# A nanobody against a DUF1902 protein

The target was a DUF1902 domain-containing protein from Nitrobacteraceae.

Target sequence: MSPLVIRVDYDEEAGVWVAQSDQIPLVTEADTFEILYRKMPDLIQDVLADNGDPRAGADVPFELITQSNAKPRFRVA

Starting nanobody, numbered sequentially along the chain: QVQLVESGGGLVQAGASLRLSCAASGSGVNARYAILGWYRQAPGKQRELVAAIYTGNGYTNYADSVKGRFTISRDRAKNMVYLQMNSLKPEDTAVYYCNFMYSEGSRAYYSWGQGTQVTVSS

Modelled complex:
């Protein structure tokens, strides 16, 4: 069984980490990645239950995935 | 709680267009990170997602059956969500529901409108 994919990005303007899924209707934010990770199990279960998803109440594996770019710098002489 | 009121449904012929509107109000309506969506339910079928827009980054998600024909949008200032439905087919006949999701802590909050009927005759 494939884990739920929860995509995580940093919102520079708001200064928070944002998590969202397109597999279940979930969106949330937190000040740190650790807070985001720790809140996921309860939030996932709440979303599954509220939507009548048969996975509610079972173990549901999930992944927090974030992506970024190591952008080059321009050096000024 | 967010309250949602849909409008704009009706009876149209195949190939026509309709625009559905959803007015959102109440506490939670200004959540920075929310999902605004349109779902539909035809008789004897389960409710299905039609389109969603994620308010934080503008990401949109569409059911395969409506891609290229339907467009979700919102007016943040007026707290309105729209579904532009073009090239309507009889298979699009359903009650369409507006939905608002946001979270606080580890709890999700969902609000649903009363629904608006869309009927597409051949």
């Amino acid at each position: 069984m494939s884990p739920l994919v929860i995509r995580v990005d940093y919102d520079e303007e708001a200064g928070v980490w944002v998590a969202q899924s397109d597999q279940i209707p979930l969106v949330t934010e937190a000040d740190t990645f650790e807070i985001l990770y720790r809140k996921m199990p309860d939030l996932i279960q709440d979303v599954l239950a509220d939507n009548g998803d048969p996975r509610a109440g079972a173990d549901v594996p999930f992944e927090l995935i974030t992506q970024s770019n190591a952008k080059p710098r321009f050096r000024v002489a | 709680q967010v309250q949602l009121v849909e409008s704009g449904g009706g009876l149209v012929q195949a190939g026509a267009s309709l625009r559905l509107s959803c007015a959102a109000s109440g506490s939670g309506v200004n959540a920075r990170y929310a999902i605004l969506g349109w779902y539909r339910q035809a008789p004897g079928k389960q409710r299905e997602l039609v389109a969603a827009i994620y308010t934080g980054n503008g990401y949109t998600n569409y059911a395969d059956s409506v891609k290229g024909r339907f467009t979700i949008s919102r007016d943040r200032a007026k707290n309105m969500v729209y579904l532009q439905m073009n090239s309507l087919k009889p298979e699009d006949t359903a009650v369409y529901y507006c939905n608002f999701m946001y979270s606080e802590g580890s709890r999700a909050y969902y609000s649903w409108g009363q629904g608006t009927q869309v009927t597409v005759s051949s």

Every structure and binding outcome here came from computation, with nothing measured.

## The CDR loops against the helix and strands

We began with R107->G in the binder's CDR3, where the arginine formed a salt bridge with D46 on the target's helix. For this binder, the mutation was predicted to hinder binding severely. No reliable bound structure emerged. Glycine removes the charge and loosens the backbone, and either could have mattered.

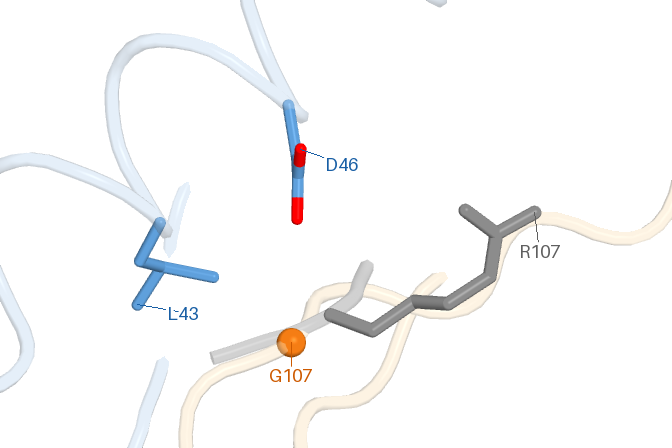
R107->G near target L43 and D46, with the old side chain in gray, the new one in orange and target residues in blue. In every panel, a dashed line is a polar contact in that particular model; some don't hold up in repeat predictions, and the text doesn't count them.

Next came Y54->R in CDR2. The tyrosine lay against target Q20 and hydrogen-bonded to the backbone of S21. The change sharply decreased predicted affinity, and the variant's placement was uncertain. A flexible, charged arginine probably could not stand in for a rigid ring with a hydroxyl at its tip.

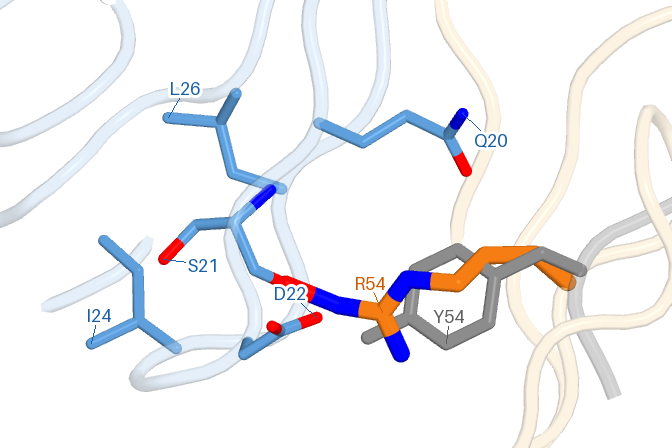
Y54->R near target Q20, S21 and D22.

Back in CDR3, S103->M replaced a serine that hydrogen-bonded to target T28 and the backbone of V27. This variant's affinity was estimated to be far lower than that of the running best, with no trustworthy docking. Methionine lacks the hydroxyl and may have been too long to fit beside that strand.

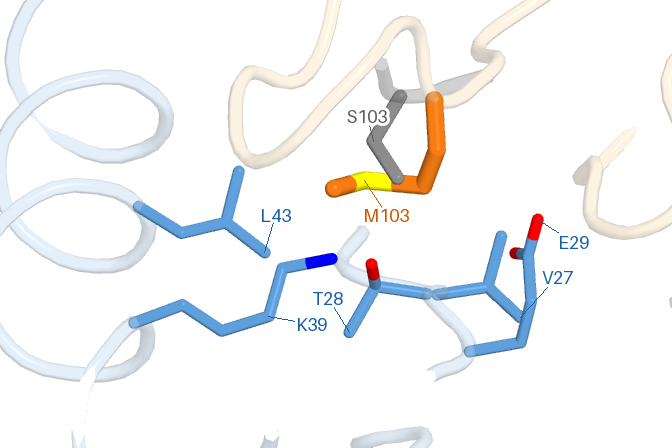
S103->M, laid onto the earlier design's pose, near target V27, T28 and L43.

In CDR1 we tried Y33->M. This tyrosine hydrogen-bonded to target D11 and rested against D11, V16, V18 and E29. The predicted verdict was severe impairment, without a dependable complex. Methionine is hydrophobic, but it likely supplied neither the flat surface nor the hydrogen bond that these strands suited.

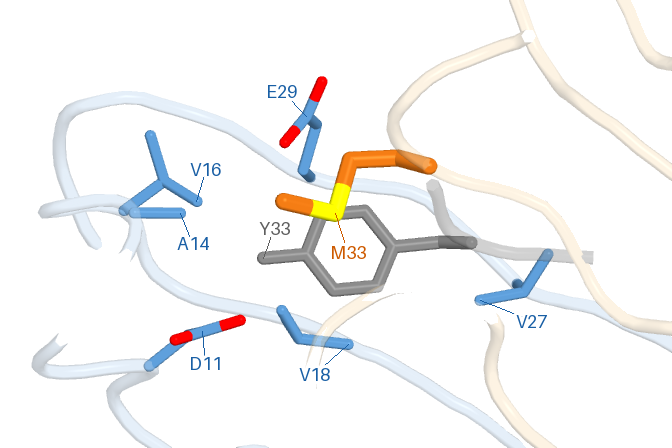
Y33->M near target D11, V16, V18 and E29.

Then we looked at M101->T, at a CDR3 methionine that leaned on target L26. The predicted call was greatly reduced binding, and the binder found no convincing position. Perhaps the short, branched threonine left a gap beside the leucine.

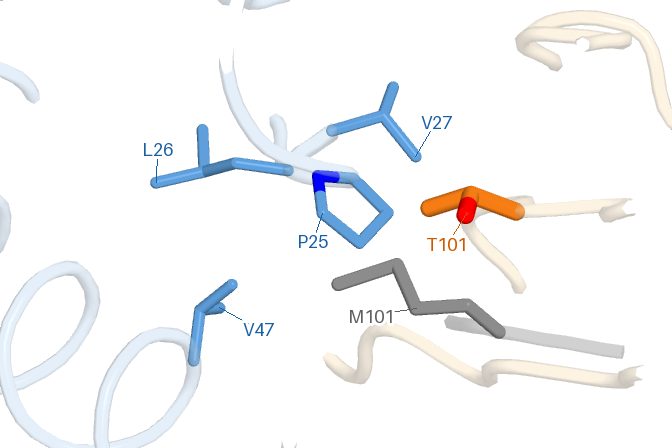
M101->T near target P25, L26 and V47.

Y33->A returned us to the binder tyrosine spanning target D11, V16, V18 and E29. This mutation was predicted to hinder binding badly, again leaving the complex unresolved. A methyl group presumably left most of that surface uncovered and D11 without this partner.

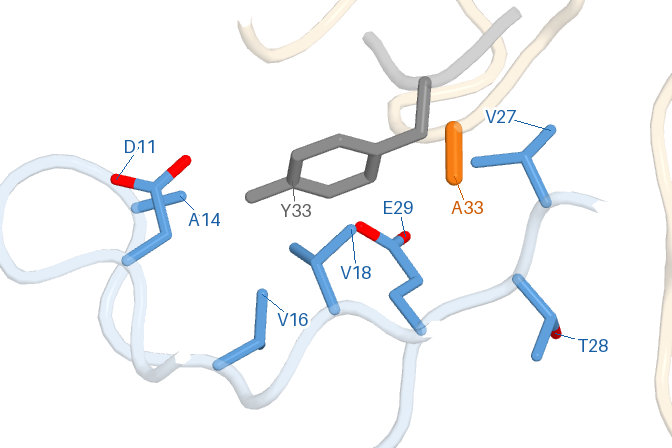
Y33->A near target D11, V16 and V18.

## CDR3 and CDR1 around the strands and helix

Y102->R changed a CDR3 residue that had no persistent contact with the target. It increased predicted affinity and became part of the running best. The arginine made no lasting contact either, so the contacts did not explain the gain. An attraction at a distance to this acidic target was one possibility.

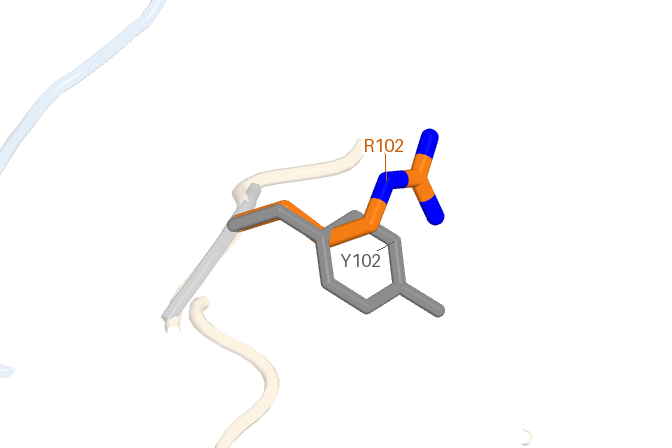
Y102->R, with no target residue close enough to be drawn.

On that background, Y33->N replaced the ring that bonded to target D11 and covered V16 and V18. Affinity was estimated to be far below that of the running best, and no credible bound arrangement appeared. Asparagine can donate hydrogen bonds but is short. Together with methionine and alanine, it suggested that this site needed tyrosine's combination of reach, ring and hydroxyl.

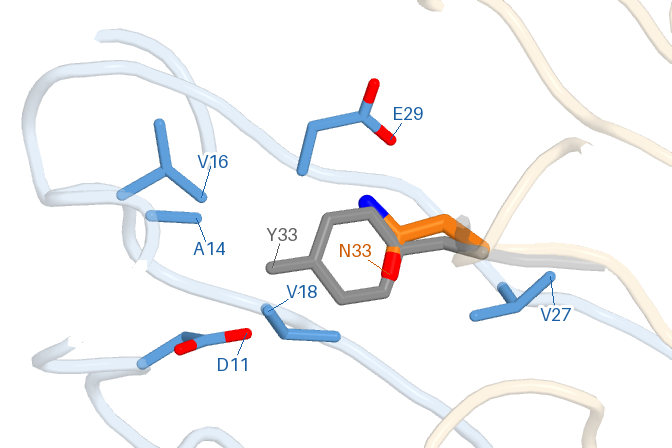
Y33->N, laid onto the earlier design's pose, near target D11, V16 and V18.

With S103->T, we revisited the serine that bonded to target T28 and the V27 backbone, and by now also touched L43. The computed verdict was improvement, and the mutation was carried forward. Threonine kept the T28 bond and packed against T28 and L43, though the V27 bond dropped out. Unlike methionine, it probably added just enough bulk while preserving the hydroxyl. Elsewhere, binder framework residues Y39 and L49 engaged target N51 and P25, respectively, while binder M101 lost touch with L26.

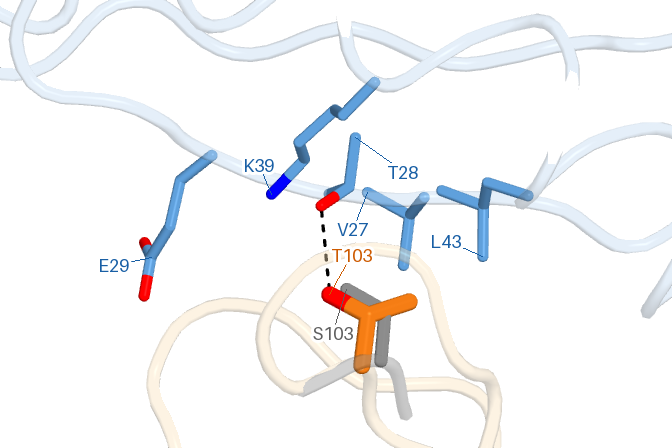
S103->T near target V27, T28 and L43.

We then looked at A108->N in CDR3, where the alanine's backbone hydrogen-bonded to target D46. The prediction was much weaker binding, with no well-defined complex. Asparagine has the same backbone atoms, so its larger side chain may have crowded the helix or reshaped the loop.

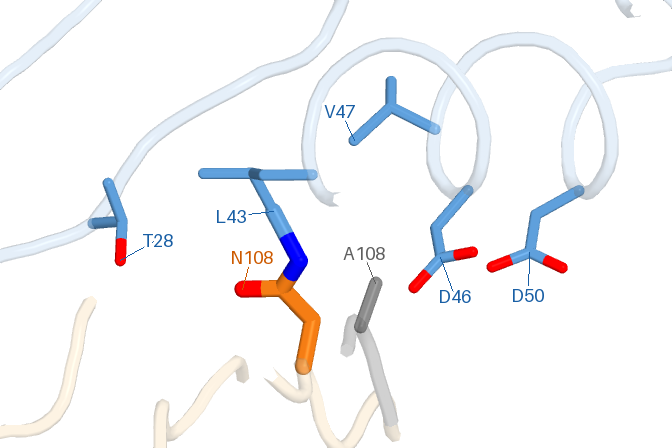
A108->N near target L43, D46 and V47.

## CDR2 and the target segment from D9 to D22

N57->L replaced a binder asparagine that hydrogen-bonded to target Q20. For this binder, the mutation was predicted to hinder binding. Leucine settled against target V18 instead, and that nonpolar contact apparently did not repay the lost hydrogen bond.

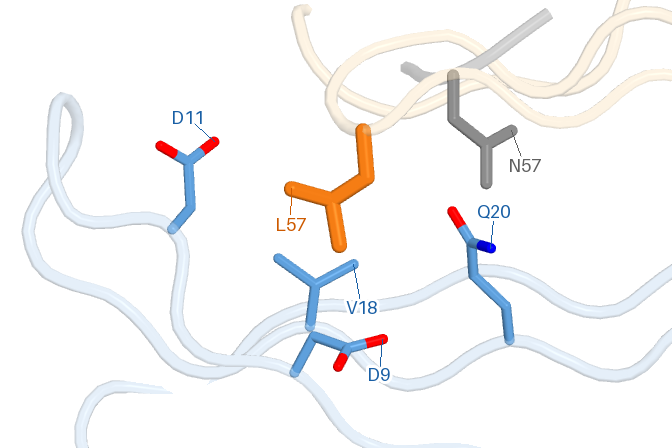
N57->L near target V18 and Q20.

Next door, G56->Y put a side chain on a glycine that had no regular target contact. The change increased predicted affinity and joined the running best. The tyrosine hydrogen-bonded to target D9 and lay across D9, D11 and V18, likely extending the interface over a patch that suited a ring with a polar tip. Binder T103 also regained its V27 backbone bond, and binder S106 bonded to the backbone of target K39, although CDR1 gave up some packing.

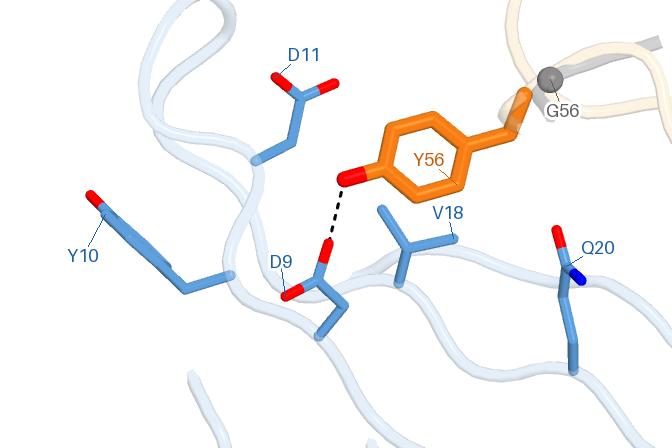
G56->Y near target D9, D11 and V18.

N57->D again altered the binder asparagine that bonded to target Q20. Affinity was estimated to be close to that of the running best, so asparagine stayed. Aspartate preserved the hydrogen bond. Set beside the leucine result, this suggested that a polar partner for Q20 mattered more than its charge.

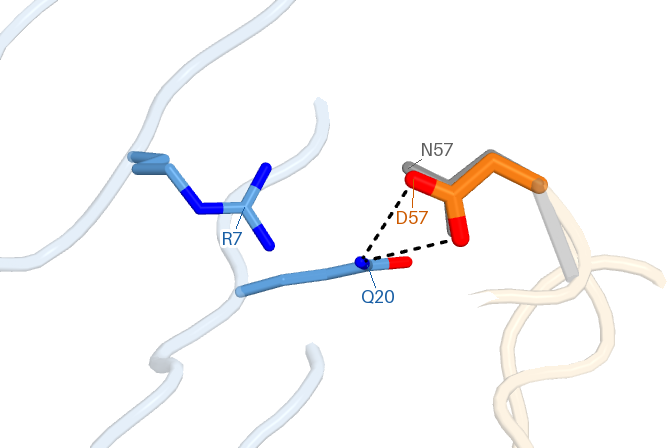
N57->D near target R7 and Q20.

Y59->N shortened a binder tyrosine that rested on target D22. The predicted verdict was essentially no change, and the mutation was not kept. Asparagine only grazed Q20 and D22, while binder Y54 picked up a bond to the backbone of target L26. Either the ring contributed little, or that new bond compensated.

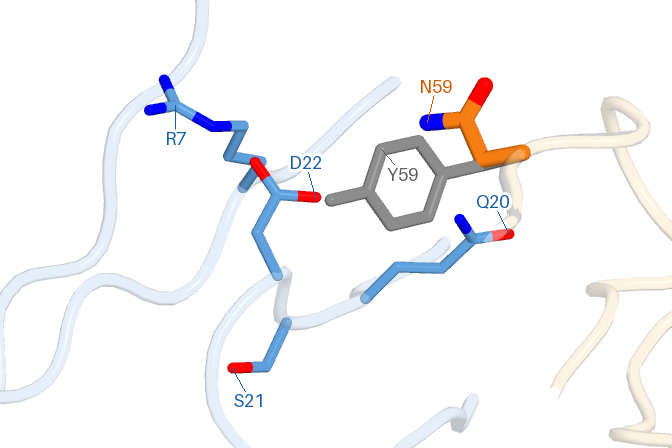
Y59->N near target Q20 and D22.

We also looked at Y54->L. By this stage the tyrosine packed against target Q20 and V27 and bonded to the backbones of S21 and I24. The predicted call was a steep reduction in binding. Leucine kept the packing but lost those bonds, and binder Y56, S106 and Y110 also shed contacts. Taken with the arginine result, this pointed to a need for a hydroxyl held precisely against the target's loop.

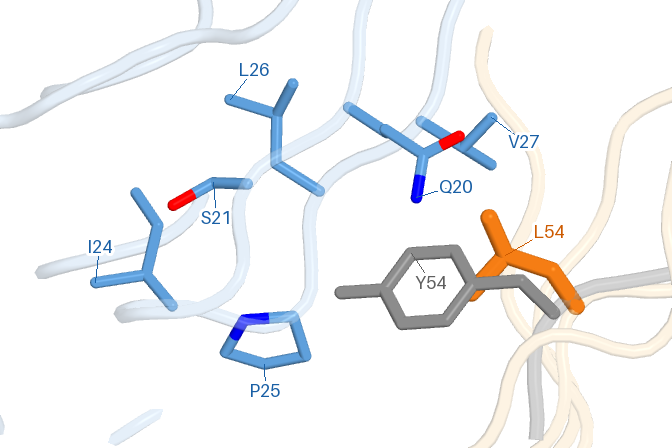
Y54->L near target Q20, S21, I24 and V27.

## CDR1 and CDR3 near V27 and the helix

A34->K lengthened a CDR1 alanine that only brushed target V27. The mutation was predicted to hinder binding greatly. Lysine likewise just skimmed V27, but packing was lost between binder Y39 and target N51, binder L49 and target P25, and binder Y54 and target V27. Despite some gains elsewhere, the long, charged side chain seemed to have shifted the binder's seating.

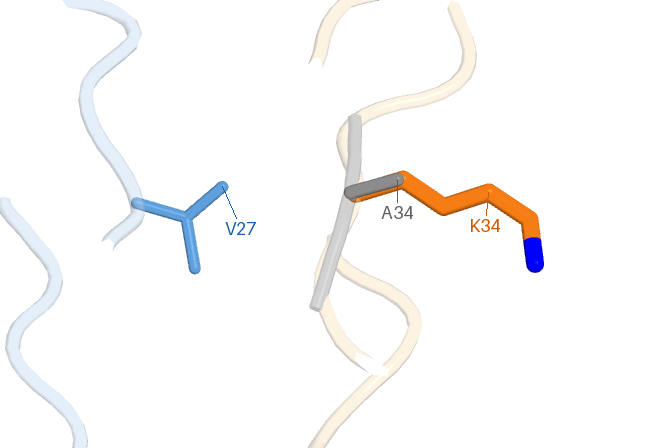
A34->K near target V27.

In CDR3, S106->I replaced a serine that bonded to the backbone of target K39 and touched D42. The change left predicted affinity about the same, and serine was retained. Isoleucine packed against K39 and D42, plausibly making an even trade of a hydrogen bond for surface contact.

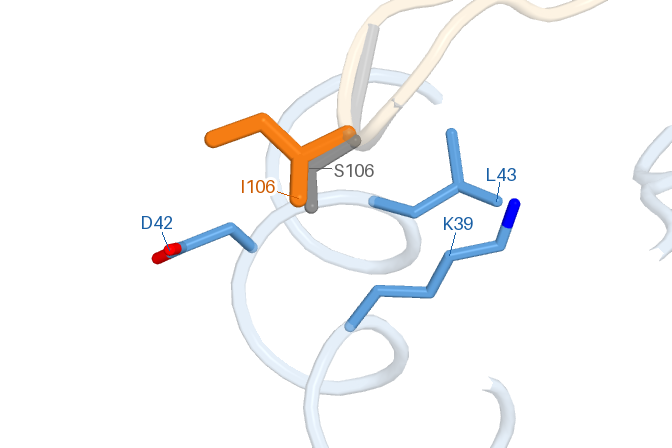
S106->I near target K39 and D42.

I35->F enlarged a CDR1 isoleucine that nestled against target P25, L26 and V27. Affinity was estimated to be far lower than that of the running best. Phenylalanine touched only P25, and binder T103, S106 and Y110 lost hydrogen bonds, even as CDR2 gained contacts. The ring was probably too bulky, pushing CDR3 out of place.

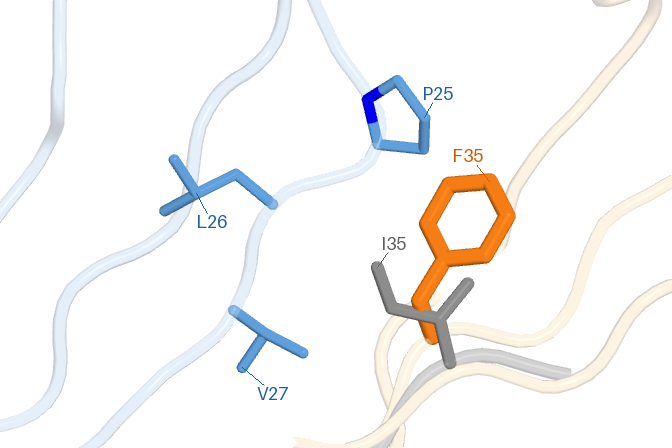
I35->F near target P25, L26 and V27.

## What this target wants from a binder

The best design overall carried Y102->R, S103->T and G56->Y. It was predicted to bind far better than the start, with a confidently modelled interface.

Final sequence: QVQLVESGGGLVQAGASLRLSCAASGSGVNARYAILGWYRQAPGKQRELVAAIYTYNGYTNYADSVKGRFTISRDRAKNMVYLQMNSLKPEDTAVYYCNFMRTEGSRAYYSWGQGTQVTVSS

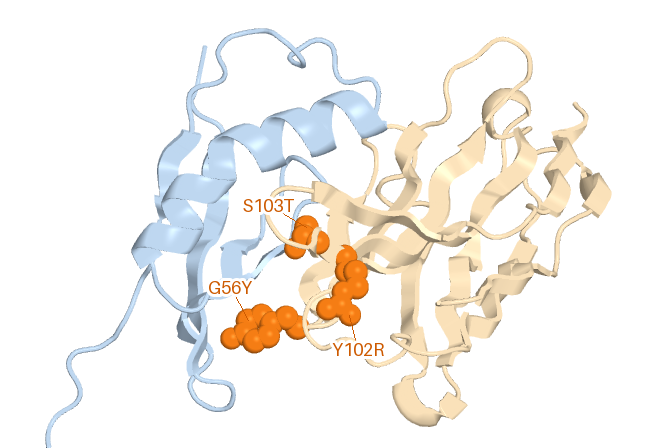
The whole final complex, with the target in pale blue, the binder in pale orange and side chains that differ from the start as orange spheres.

The predictions favored binder tyrosines that both packed and hydrogen-bonded: Y33 at target D11, V16 and V18, Y56 at D9 and V18, and Y54 at Q20 and the following loop. They favored a compact hydrophobic I35 against target P25, L26 and V27, a small hydroxyl-bearing T103 at T28 and L43, and a polar residue at binder position 57 for Q20.

Along the target's helix, the modelled binder held K39 and D46 through the CDR3 backbone and D50 through Y110, while binder R32 paired with D11 and E13 across the interface. Binder R102, M101 and R107 were preferred to the alternatives tried, although none kept a steady contact in the final model. Positions 59 and 106 tolerated the substitutions tested.

Above all, the predictions argued against replacing binder Y33 or Y54, and against substantially enlarging the side chains at binder positions 34, 35, 103 and 108.